# Fitting an antibody to a Streptomyces RICIN domain

An arginine just after a run of three glycines is the landmark of this site on a RICIN domain-containing protein from Streptomyces. Around it, strands and loops present a mix of charged, polar and hydrophobic groups.

The target sequence: MAAAQLDLYRYFKPGKDHLSSVWHVPDGYNREGSMGRLSTAPAPGTHPLYLCVVRGDHFLTGDVNCEGQQYVTRLGWIQDAPQSGVPSAPLYRCLGGGRQLFESNDPNCEGMTNAGGPLGYTLTG

The starting antibody Fv: VH: EVQLQQSGPELVKPGASVKMSCKASGYTFTKLAMHWVKQKPGQGLEWIGFIFPSNGNTKYNEKFKGKATLTSDKSSSTAYMELSSLTSKDSAVYYCARVRSISDYLQYWGQGTTLTVSS VL: DVLMTQTPLSLPVSLGDQASISCRSSQSLETSTGDNLLEWYLQKPGQSPKLLIYKASNRASGVPDRFSGSGSGTDFTLKISRVEAEDLGVYYCFQDLEDPLTFGGGTKLEIK

Predicted complex (target, then binder):
Amino acid sequence: MAAAQLDLYRYFKPGKDHLSSVWHVPDGYNREGSMGRLSTAPAPGTHPLYLCVVRGDHFLTGDVNCEGQQYVTRLGWIQDAPQSGVPSAPLYRCLGGGRQLFESNDPNCEGMTNAGGPLGYTLTG
Amino acid sequence: EVQLQQSGPELVKPGASVKMSCKASGYTFTKLAMHWVKQKPGQGLEWIGFIFPSNGNTKYNEKFKGKATLTSDKSSSTAYMELSSLTSKDSAVYYCARVRSISDYLQYWGQGTTLTVSS
Amino acid sequence: DVLMTQTPLSLPVSLGDQASISCRSSQSLETSTGDNLLEWYLQKPGQSPKLLIYKASNRASGVPDRFSGSGSGTDFTLKISRVEAEDLGVYYCFQDLEDPLTFGGGTKLEIK
């Protein structure tokens, strides 16, 4: 059976923080939209995606050690690469104003700075 | 163990360009942004911008757009800054500095490169 | 741009004195999680800056406990409980919340 999927939403707390989550988020965050879906269980060709905090700002990584930052939780599993016949979108790490981290499917980071190649590929079909 | 070794002092004429280097060791060069900072004699420090060596992307302080160009070479683990259309206002010590971790504070600093633009 | 204002510009001391340096920012440096993104650096003559304090109050590795940072929002203080000769130099505060990243104008700690 295929694993269930959850939408990865991007949220914004005015003035301070972007937060990407498959879960309900704390009060004060506005939902900005879905960036595709994550699998809720491991599958071939996927890796775990973790929610972490740096400088009071949430970010995502495939590193369970959060690149030396504070671990929050595992969100799910994201595709390592595009797969034939499976609609997907890349998920990029981006830097906005004040070096705040956020995620986007846009390789141009919505006019901001792309801070690295895709974290993986979310499901879009 | 993290070391940032900058190129030697430069003496140049107004209107010229200069390219200085910052060679990194003791970590994986492509994983973390490299920042550049200007210090004029008797004045404080000014942030110029940074580069991500993994993809070459940069962000600049607006004050330095058109003046500074940041590049890097992954194979030599070296970041570069080119300053163009030099004037005496560009005479300063220039530092490269690396963040502690992704999007974090500046922890490691090079020894500085002194640029003198003689009129 | 976030303006960082340090006082005093020059701080003459005798060895063994307590020293206190103030830094004020034109806007709050507090993040959504309550961290204050304010660093303190010491630049000794002929050297590059060296990190002393991060996030307003945390000592960097190897920094003696006579250094302490405090404050939040827009008002921050660096204290040295007993000044030693190796502490002399210029102290800079630095904010890394908002682009462009900005430094205070510096405080020179020098012998009276």
């Amino acid at each position: 059976m295929a694993a269930a999927q959850l939408d990865l939403y991007r949220y914004f707390k005015p003035g301070k923080d972007h937060l990407s989550s498959v879960w309900h988020v704390p009060d004060g965050y506005n939902r900005e939209g879905s960036m595709g879906r994550l699998s809720t269980a491991p599958a071939p060709g996927t890796h775990p995606l973790y929610l972490c905090v740096v400088r009071g700002d949430h970010f995502l990584t495939g590193d369970v050690n959060c690149e030396g930052q504070q671990y929050v939780t595992r969100l799910g599993w994201i595709q390592d690469a595009p797969q034939s016949g499976v609609p997907s979108a890349p998920l990029y790490r981006c830097l906005g104003g004040g070096r705040q981290l956020f995620e986007s499917n846009d390789p141009n980071c919505e006019g901001m700075t792309n801070a690295g190649g895709p974290l993986g590929y979310t499901l879009t079909g | 163990e993290v070391q940032l070794q900058q190129s030697g002092p430069e003496l140049v004429k107004p209107g010229a360009s200069v390219k200085m280097s910052c060679k990194a060791s003791g970590y994986t060069f492509t994983k973390l942004a490299m920042h550049w900072v200007k210090q004029k004699p008797g004045q404080g420090l000014e942030w110029i911008g940074f580069i991500f060596p993994s993809n070459g992307n940069t962000k600049y302080n607006e004050k330095f757009k058109g003046k500074a160009t940041l590049t890097s070479d992954k194979s030599s683990s070296t970041a570069y800054m080119e300053l163009s259309s030099l004037t005496s206002k560009d005479s300063a010590v220039y530092y490269c500095a690396r963040v502690r971790s992704i999007s974090d504070y500046l922890q490691y600093w090079g020894q500085g490169t002194t640029l003198t633009v003689s009129s | 741009d976030v303006l960082m204002t340090q006082t005093p510009l020059s701080l003459p001391v005798s060895l063994g004195d307590q020293a206190s340096i103030s830094c004020r920012s034109s806007q709050s440096l507090e993040t959504s999680t309550g961290d204050n993104l304010l660093e303190w650096y010491l630049q000794k003559p002929g050297q590059s800056p060296k990190l002393l304090i991060y996030k307003a109050s945390n000592r960097a590795s190897g920094v003696p406990d006579r250094f302490s940072g405090s404050g939040s929002g827009t008002d921050f203080t660096l204290k040295i409980s007993r000044v030693e000769a190796e502490d002399l130099g210029v102290y800079y505060c630095f904010q890394d919340l908002e682009d462009p990243l900005t430094f205070g104008g510096g405080t020179k700690l020098e012998i009276k």

HC and LC mark the binder's heavy and light chains, numbered sequentially rather than by an antibody scheme. All structures and outcomes here are computed predictions, not experimental observations. Each round edits the template, the best design so far. The first template is the starting antibody, which cannot be confidently placed on the target.

## Round 1

What does LC Leu101Ile, in CDR-L3, do for the design?

The prediction comes out about level, and the template stays. Neither version has a reliable pose, so there are no contacts to compare.

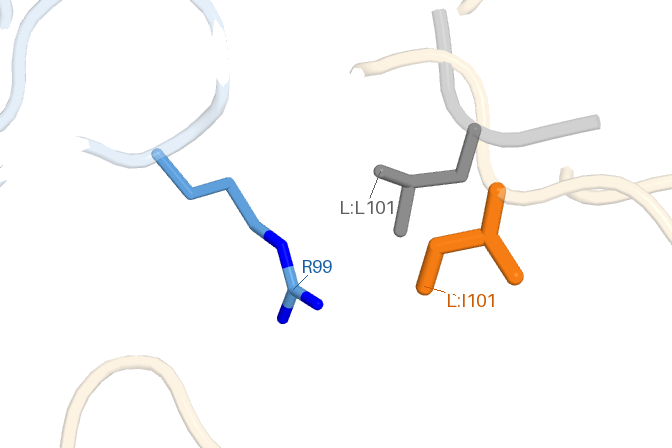
LC Leu101Ile with target Arg99, showing the old side chain in gray, the new in orange and the target in blue. The close-ups each come from a single predicted structure, whose polar contacts are dashed; the text goes by what most predictions agree on, which may be fewer bonds.

## Round 2

How does HC Phe52Leu, in CDR-H2, fare?

It comes out far ahead in the prediction and becomes the template. A credible complex now appears, with HC Leu52 resting against target Leu95 and Ala115. Both side chains are hydrophobic, so shape probably decides: this patch seems to accommodate a branched leucine better than a broad, rigid ring.

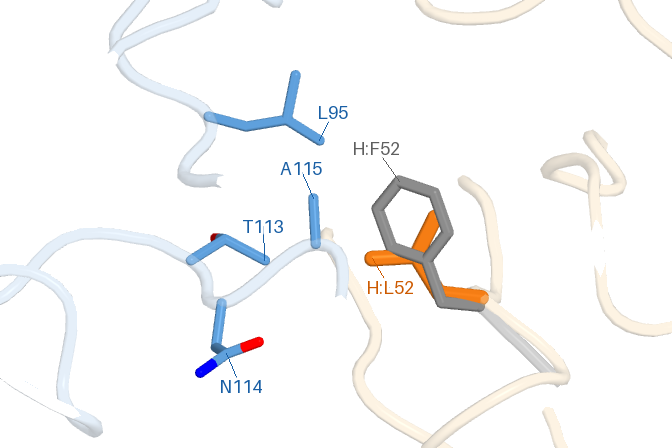
HC Phe52Leu with target Leu95, Thr113, Asn114 and Ala115.

## Round 3

What follows from LC Ser32Gly, in CDR-L1?

The result is roughly a tie, and serine stays. Its contact with target Lys13 gives way to a hydrogen bond between the glycine backbone and that of target Lys16, plausibly an even trade.

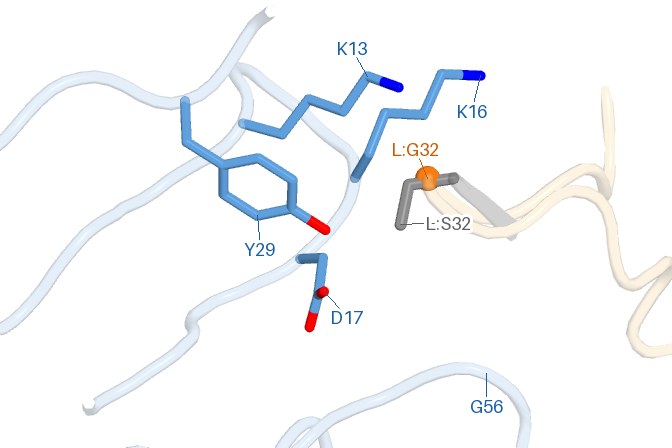
LC Ser32Gly with target Lys13, Lys16 and Asp17.

## Round 4

Where does LC Asp96Leu, in CDR-L3, leave the design?

It lands far behind in the prediction and is dropped. The aspartate forms salt bridges with target Arg55 and Arg99, whereas the leucine variant has no dependable placement. Leucine is similar in size but uncharged, which suggests that negative charge between these arginines anchors the complex.

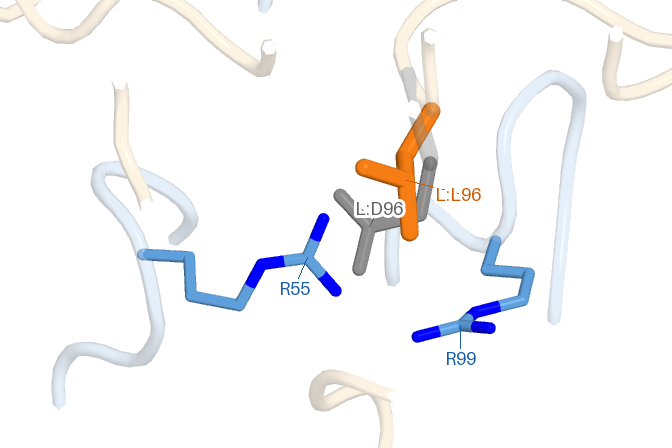
LC Asp96Leu with target Arg55 and Arg99.

## Round 5

What is the effect of HC Ser103Phe, in CDR-H3?

Little changes in the prediction, so the template stands. Serine hydrogen-bonds to the backbone of target Arg99 and touches target Leu101. Phenylalanine gives up that bond but lies against target Leu95, Leu101 and Ala115.

Nearby, HC Arg100 switches its hydrogen bond from target Gln69 to the backbone of target Gly68. HC His35 loses its packing with target Arg99, as does HC Ile102 with target Leu101. The added hydrophobic contact may just offset these losses.

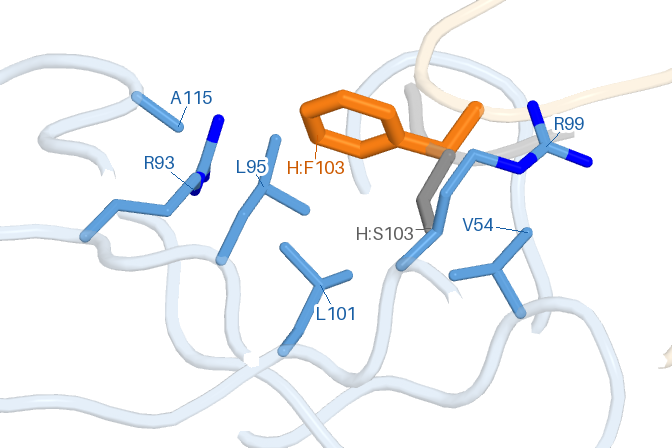
HC Ser103Phe with target Leu95, Arg99, Leu101 and Ala115.

## Round 6

How does LC Thr33Ser/Leu97Ser, spanning CDR-L1 and CDR-L3, compare?

The pair comes out ahead in the prediction, and both edits enter the template. LC Thr33 sits against target Gly56, while its replacement only grazes target Arg55 and Gly56. LC position 97 stays peripheral, brushing target Gly97, Gly98 and Gln100 as leucine, and target Lys16 and Gly98 as serine.

LC Asp99 gains a hydrogen bond to the backbone of target Gly98, and HC Lys59 loses one to that of target Gly96. Smaller side chains may let the loops settle differently along the glycines, but neither edit can be credited alone.

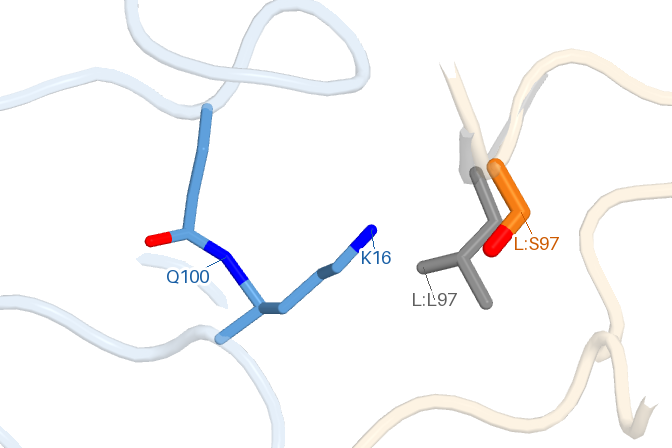
LC Leu97Ser with target Lys16 and Gln100.

## Round 7

What happens with HC Ser103Leu?

This design falls behind in the prediction, and serine remains. In this template, serine bonds through its backbone to target Arg55, as well as to the backbone of target Arg99. Leucine replaces these hydrogen bonds with packing against target Val54, Leu95, Arg99 and Leu101.

Target Arg99 gains a backbone hydrogen bond with LC Asp96 and a salt bridge with LC Asp99, but loses packing from HC His35 and Phe50 and a backbone hydrogen bond with HC Asp104. Since the larger phenylalanine is tolerated in the earlier template, this rearrangement is a likelier cause than bulk alone.

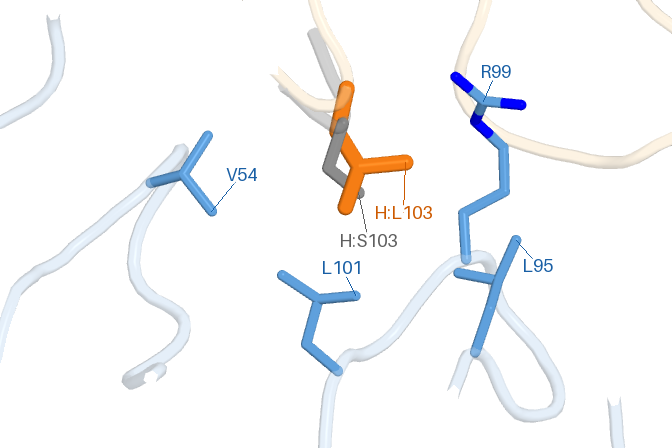
HC Ser103Leu with target Val54, Leu95, Arg99 and Leu101.

## Round 8

How does HC Arg100Leu/Ser103Trp, both in CDR-H3, turn out?

The prediction puts it far behind, and neither edit is kept. In the template, HC Arg100 only skims target Gly68 and Gln69, while HC Ser103 hydrogen-bonds to target Arg55 and Arg99. The variant cannot be placed reliably, so contacts cannot show which edit is responsible.

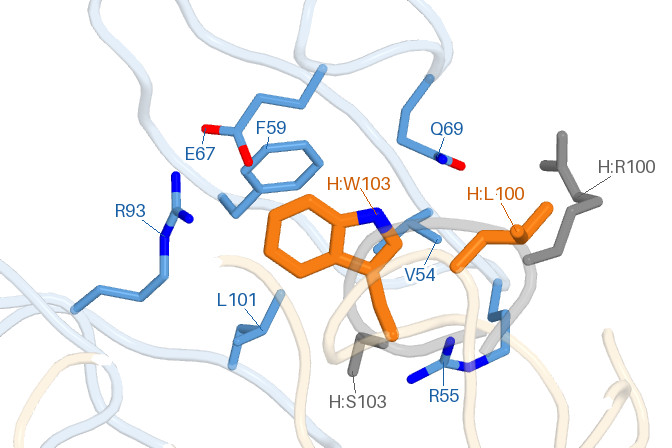
HC Arg100Leu/Ser103Trp with target Val54, Arg55, Gln69 and Leu101.

## Round 9

What comes of HC Asn55Tyr/Ser103Ile, in CDR-H2 and CDR-H3?

It comes out far behind in the prediction and is set aside. HC Asn55 hydrogen-bonds to the backbone of target Asn114, whereas tyrosine leans on target Gly117 and Pro118. Isoleucine contacts target Val54, Arg55, Leu95 and Leu101 and makes backbone hydrogen bonds to target Arg55 and Arg99, but has no hydroxyl to offer.

As in round 7, target Arg99 exchanges contacts with HC His35, Phe50 and Asp104 for ones with LC Asp96 and Asp99. That shift may contribute, though the effects of the two edits cannot be separated.

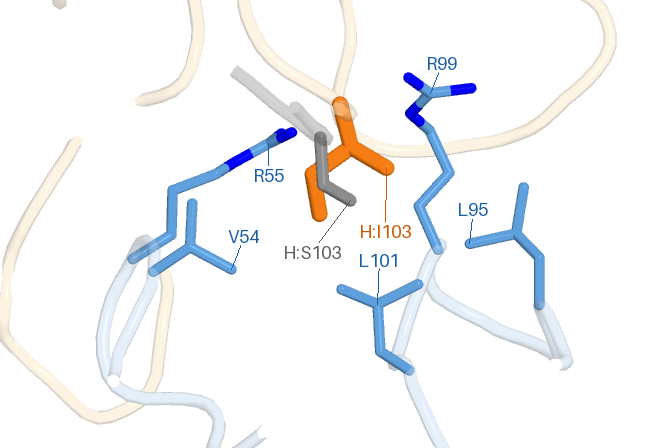
HC Ser103Ile with target Val54, Arg55, Leu95, Arg99 and Leu101.

## Round 10

What does HC Leu52Phe, restoring the starting residue, do now?

The reversal drops far behind in the prediction, so leucine stays. Its fit against target Leu95 and Ala115 gives way to a complex with no trustworthy pose. This mirrors round 2 and shows that the preference survives the LC edits.

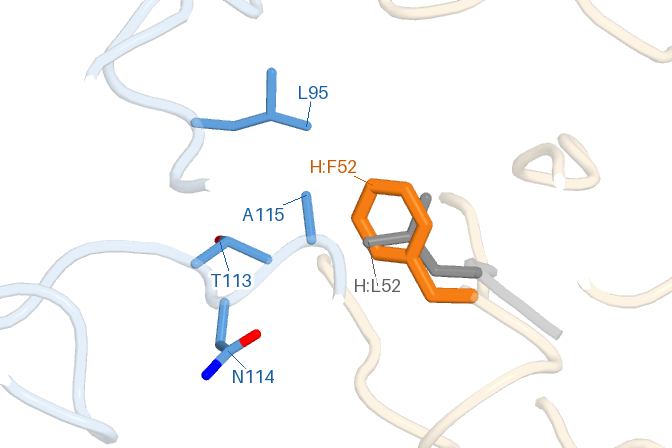
HC Leu52Phe with target Leu95, Thr113, Asn114 and Ala115.

## Round 11

Which way does HC Asp104Met, in CDR-H3, move the design?

It comes out behind in the prediction and is not adopted. Aspartate makes a salt bridge with target Arg55 and a hydrogen bond with target Gln69. Methionine keeps the backbone bond to target Arg99 and lies against target Val54 and Arg55, while LC Ser32 picks up contact with target Gly15. The extra packing apparently cannot repay the lost polar interactions.

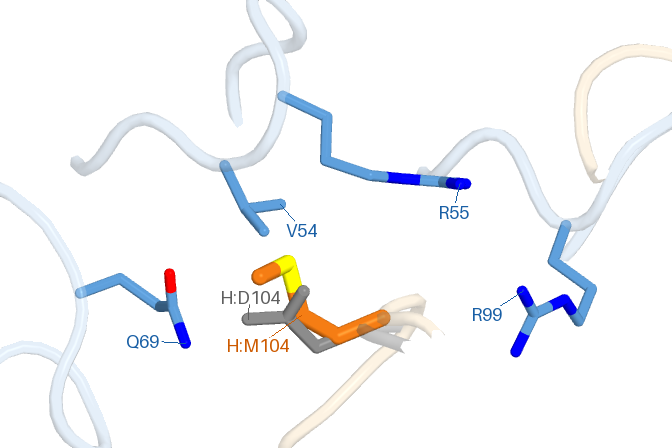
HC Asp104Met with target Val54, Arg55, Gln69 and Arg99.

## Round 12

How does the design respond to LC Ser33Ala?

It finishes about even, leaving the template unchanged. Alanine nestles against target Gly56, where serine only grazes target Arg55 and Gly56. The hydroxyl seems to matter little here.

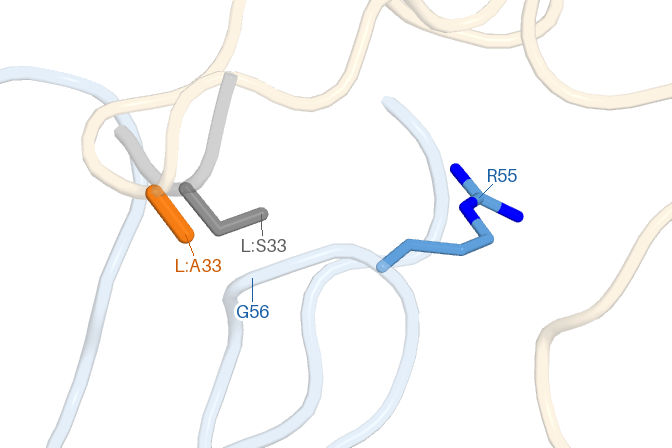
LC Ser33Ala with target Arg55 and Gly56.

## Round 13

What results from HC Val99Glu, in CDR-H3?

The edit moves ahead in the prediction and joins the template. Valine scarcely reaches target Arg99, but glutamate forms a salt bridge with it. The longer, negatively charged side chain probably turns a nearly idle position into a partner for the arginine's positive charge.

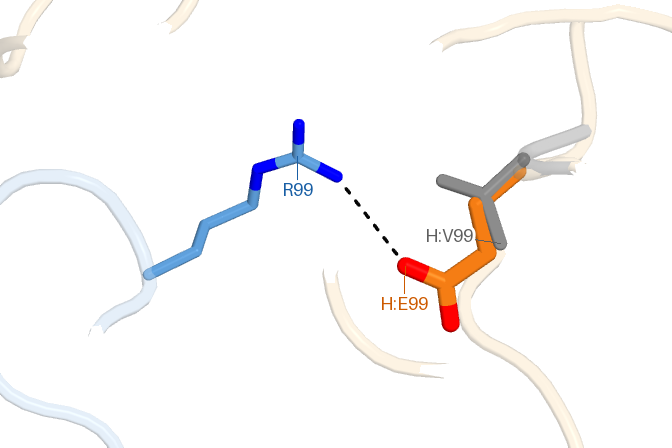
HC Val99Glu with target Arg99.

## Round 14

How does LC Leu37Phe, in CDR-L1, perform?

Phenylalanine comes out behind in the prediction, and leucine is retained. Both rest against target Arg55, but the variant loses the backbone hydrogen bond from HC Ile102 to target Gln69. The larger ring may disturb how the neighboring CDR-H3 sits.

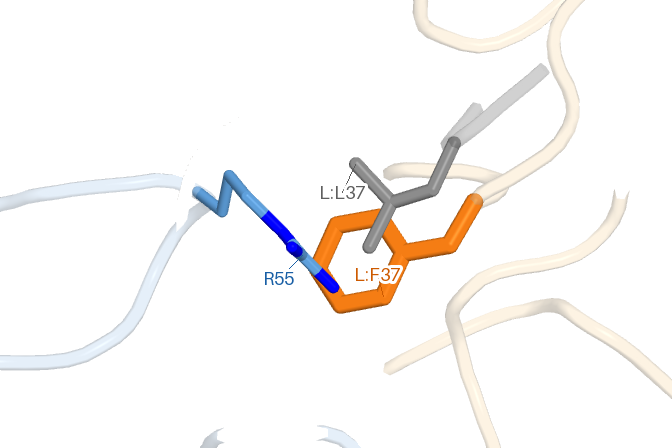
LC Leu37Phe with target Arg55.

## Round 15

What does HC Ser101Tyr, in CDR-H3, bring?

It ends up far behind in the prediction, and the template holds. Serine hydrogen-bonds to target Gln69. Tyrosine instead bonds to target Glu67 and spreads over target Val54, Phe59, Glu67 and Gln69.

Target Arg99 gains backbone hydrogen bonds with HC Ser103 and LC Asp96, and contact with LC Asp99, but loses packing from HC His35 and Phe50. HC Leu52 also parts from target Leu95. The ring's local gains seem to come at the cost of fit elsewhere.

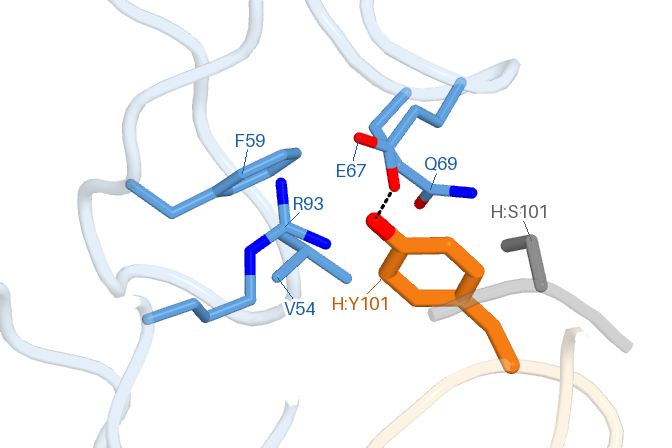
HC Ser101Tyr with target Val54, Phe59, Glu67, Gln69 and Arg93.

## The resulting design

The best design carries HC Phe52Leu/Val99Glu and LC Thr33Ser/Leu97Ser. It comes out far ahead of the start in the prediction, with moderate confidence in its modelled interface.

Its sequence: VH: EVQLQQSGPELVKPGASVKMSCKASGYTFTKLAMHWVKQKPGQGLEWIGFILPSNGNTKYNEKFKGKATLTSDKSSSTAYMELSSLTSKDSAVYYCARERSISDYLQYWGQGTTLTVSS VL: DVLMTQTPLSLPVSLGDQASISCRSSQSLETSSGDNLLEWYLQKPGQSPKLLIYKASNRASGVPDRFSGSGSGTDFTLKISRVEAEDLGVYYCFQDSEDPLTFGGGTKLEIK

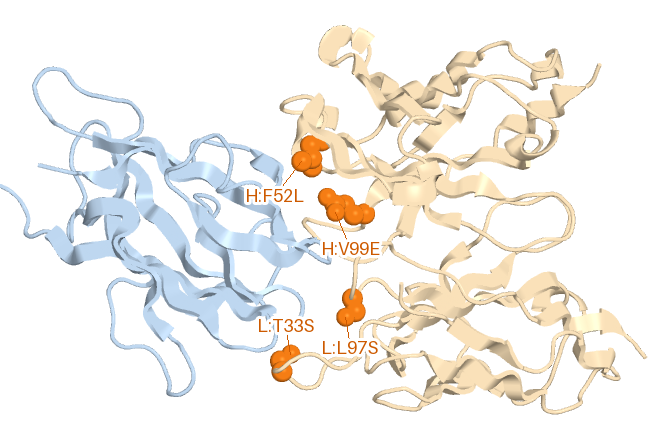
The whole final complex, with the target pale blue, the binder pale orange and side chains that differ from the start as orange spheres.

## What this target wants

The predictions favor acidic side chains facing the target's arginines: LC Asp96 pairs with target Arg55 and Arg99, and HC Glu99 with target Arg99. Aspartate also beats methionine at HC position 104, although in the final model it hydrogen-bonds to target Gln69 and Arg99 without its earlier salt bridge. Against target Leu95 and Ala115, they strongly favor leucine at HC position 52.

In CDR-H3, they favor a small hydrogen-bonding serine at HC position 101, and nothing tried improves on HC Ser103. Between these, HC Ile102 packs against target Phe59, Arg93 and Leu101. Farther out, HC Asn55 and Asn57 bond to target Asn114, and LC Glu98 pairs with target Lys16, though none of these supporting residues is tested alone.

The predictions disfavor phenylalanine at HC position 52 or LC position 37, tyrosine at HC position 101, and hydrophobic replacements for LC Asp96 or HC Asp104. Added packing deserves particular caution when it separates HC His35 and Phe50 from target Arg99, since every variant seen to lose both contacts comes out behind.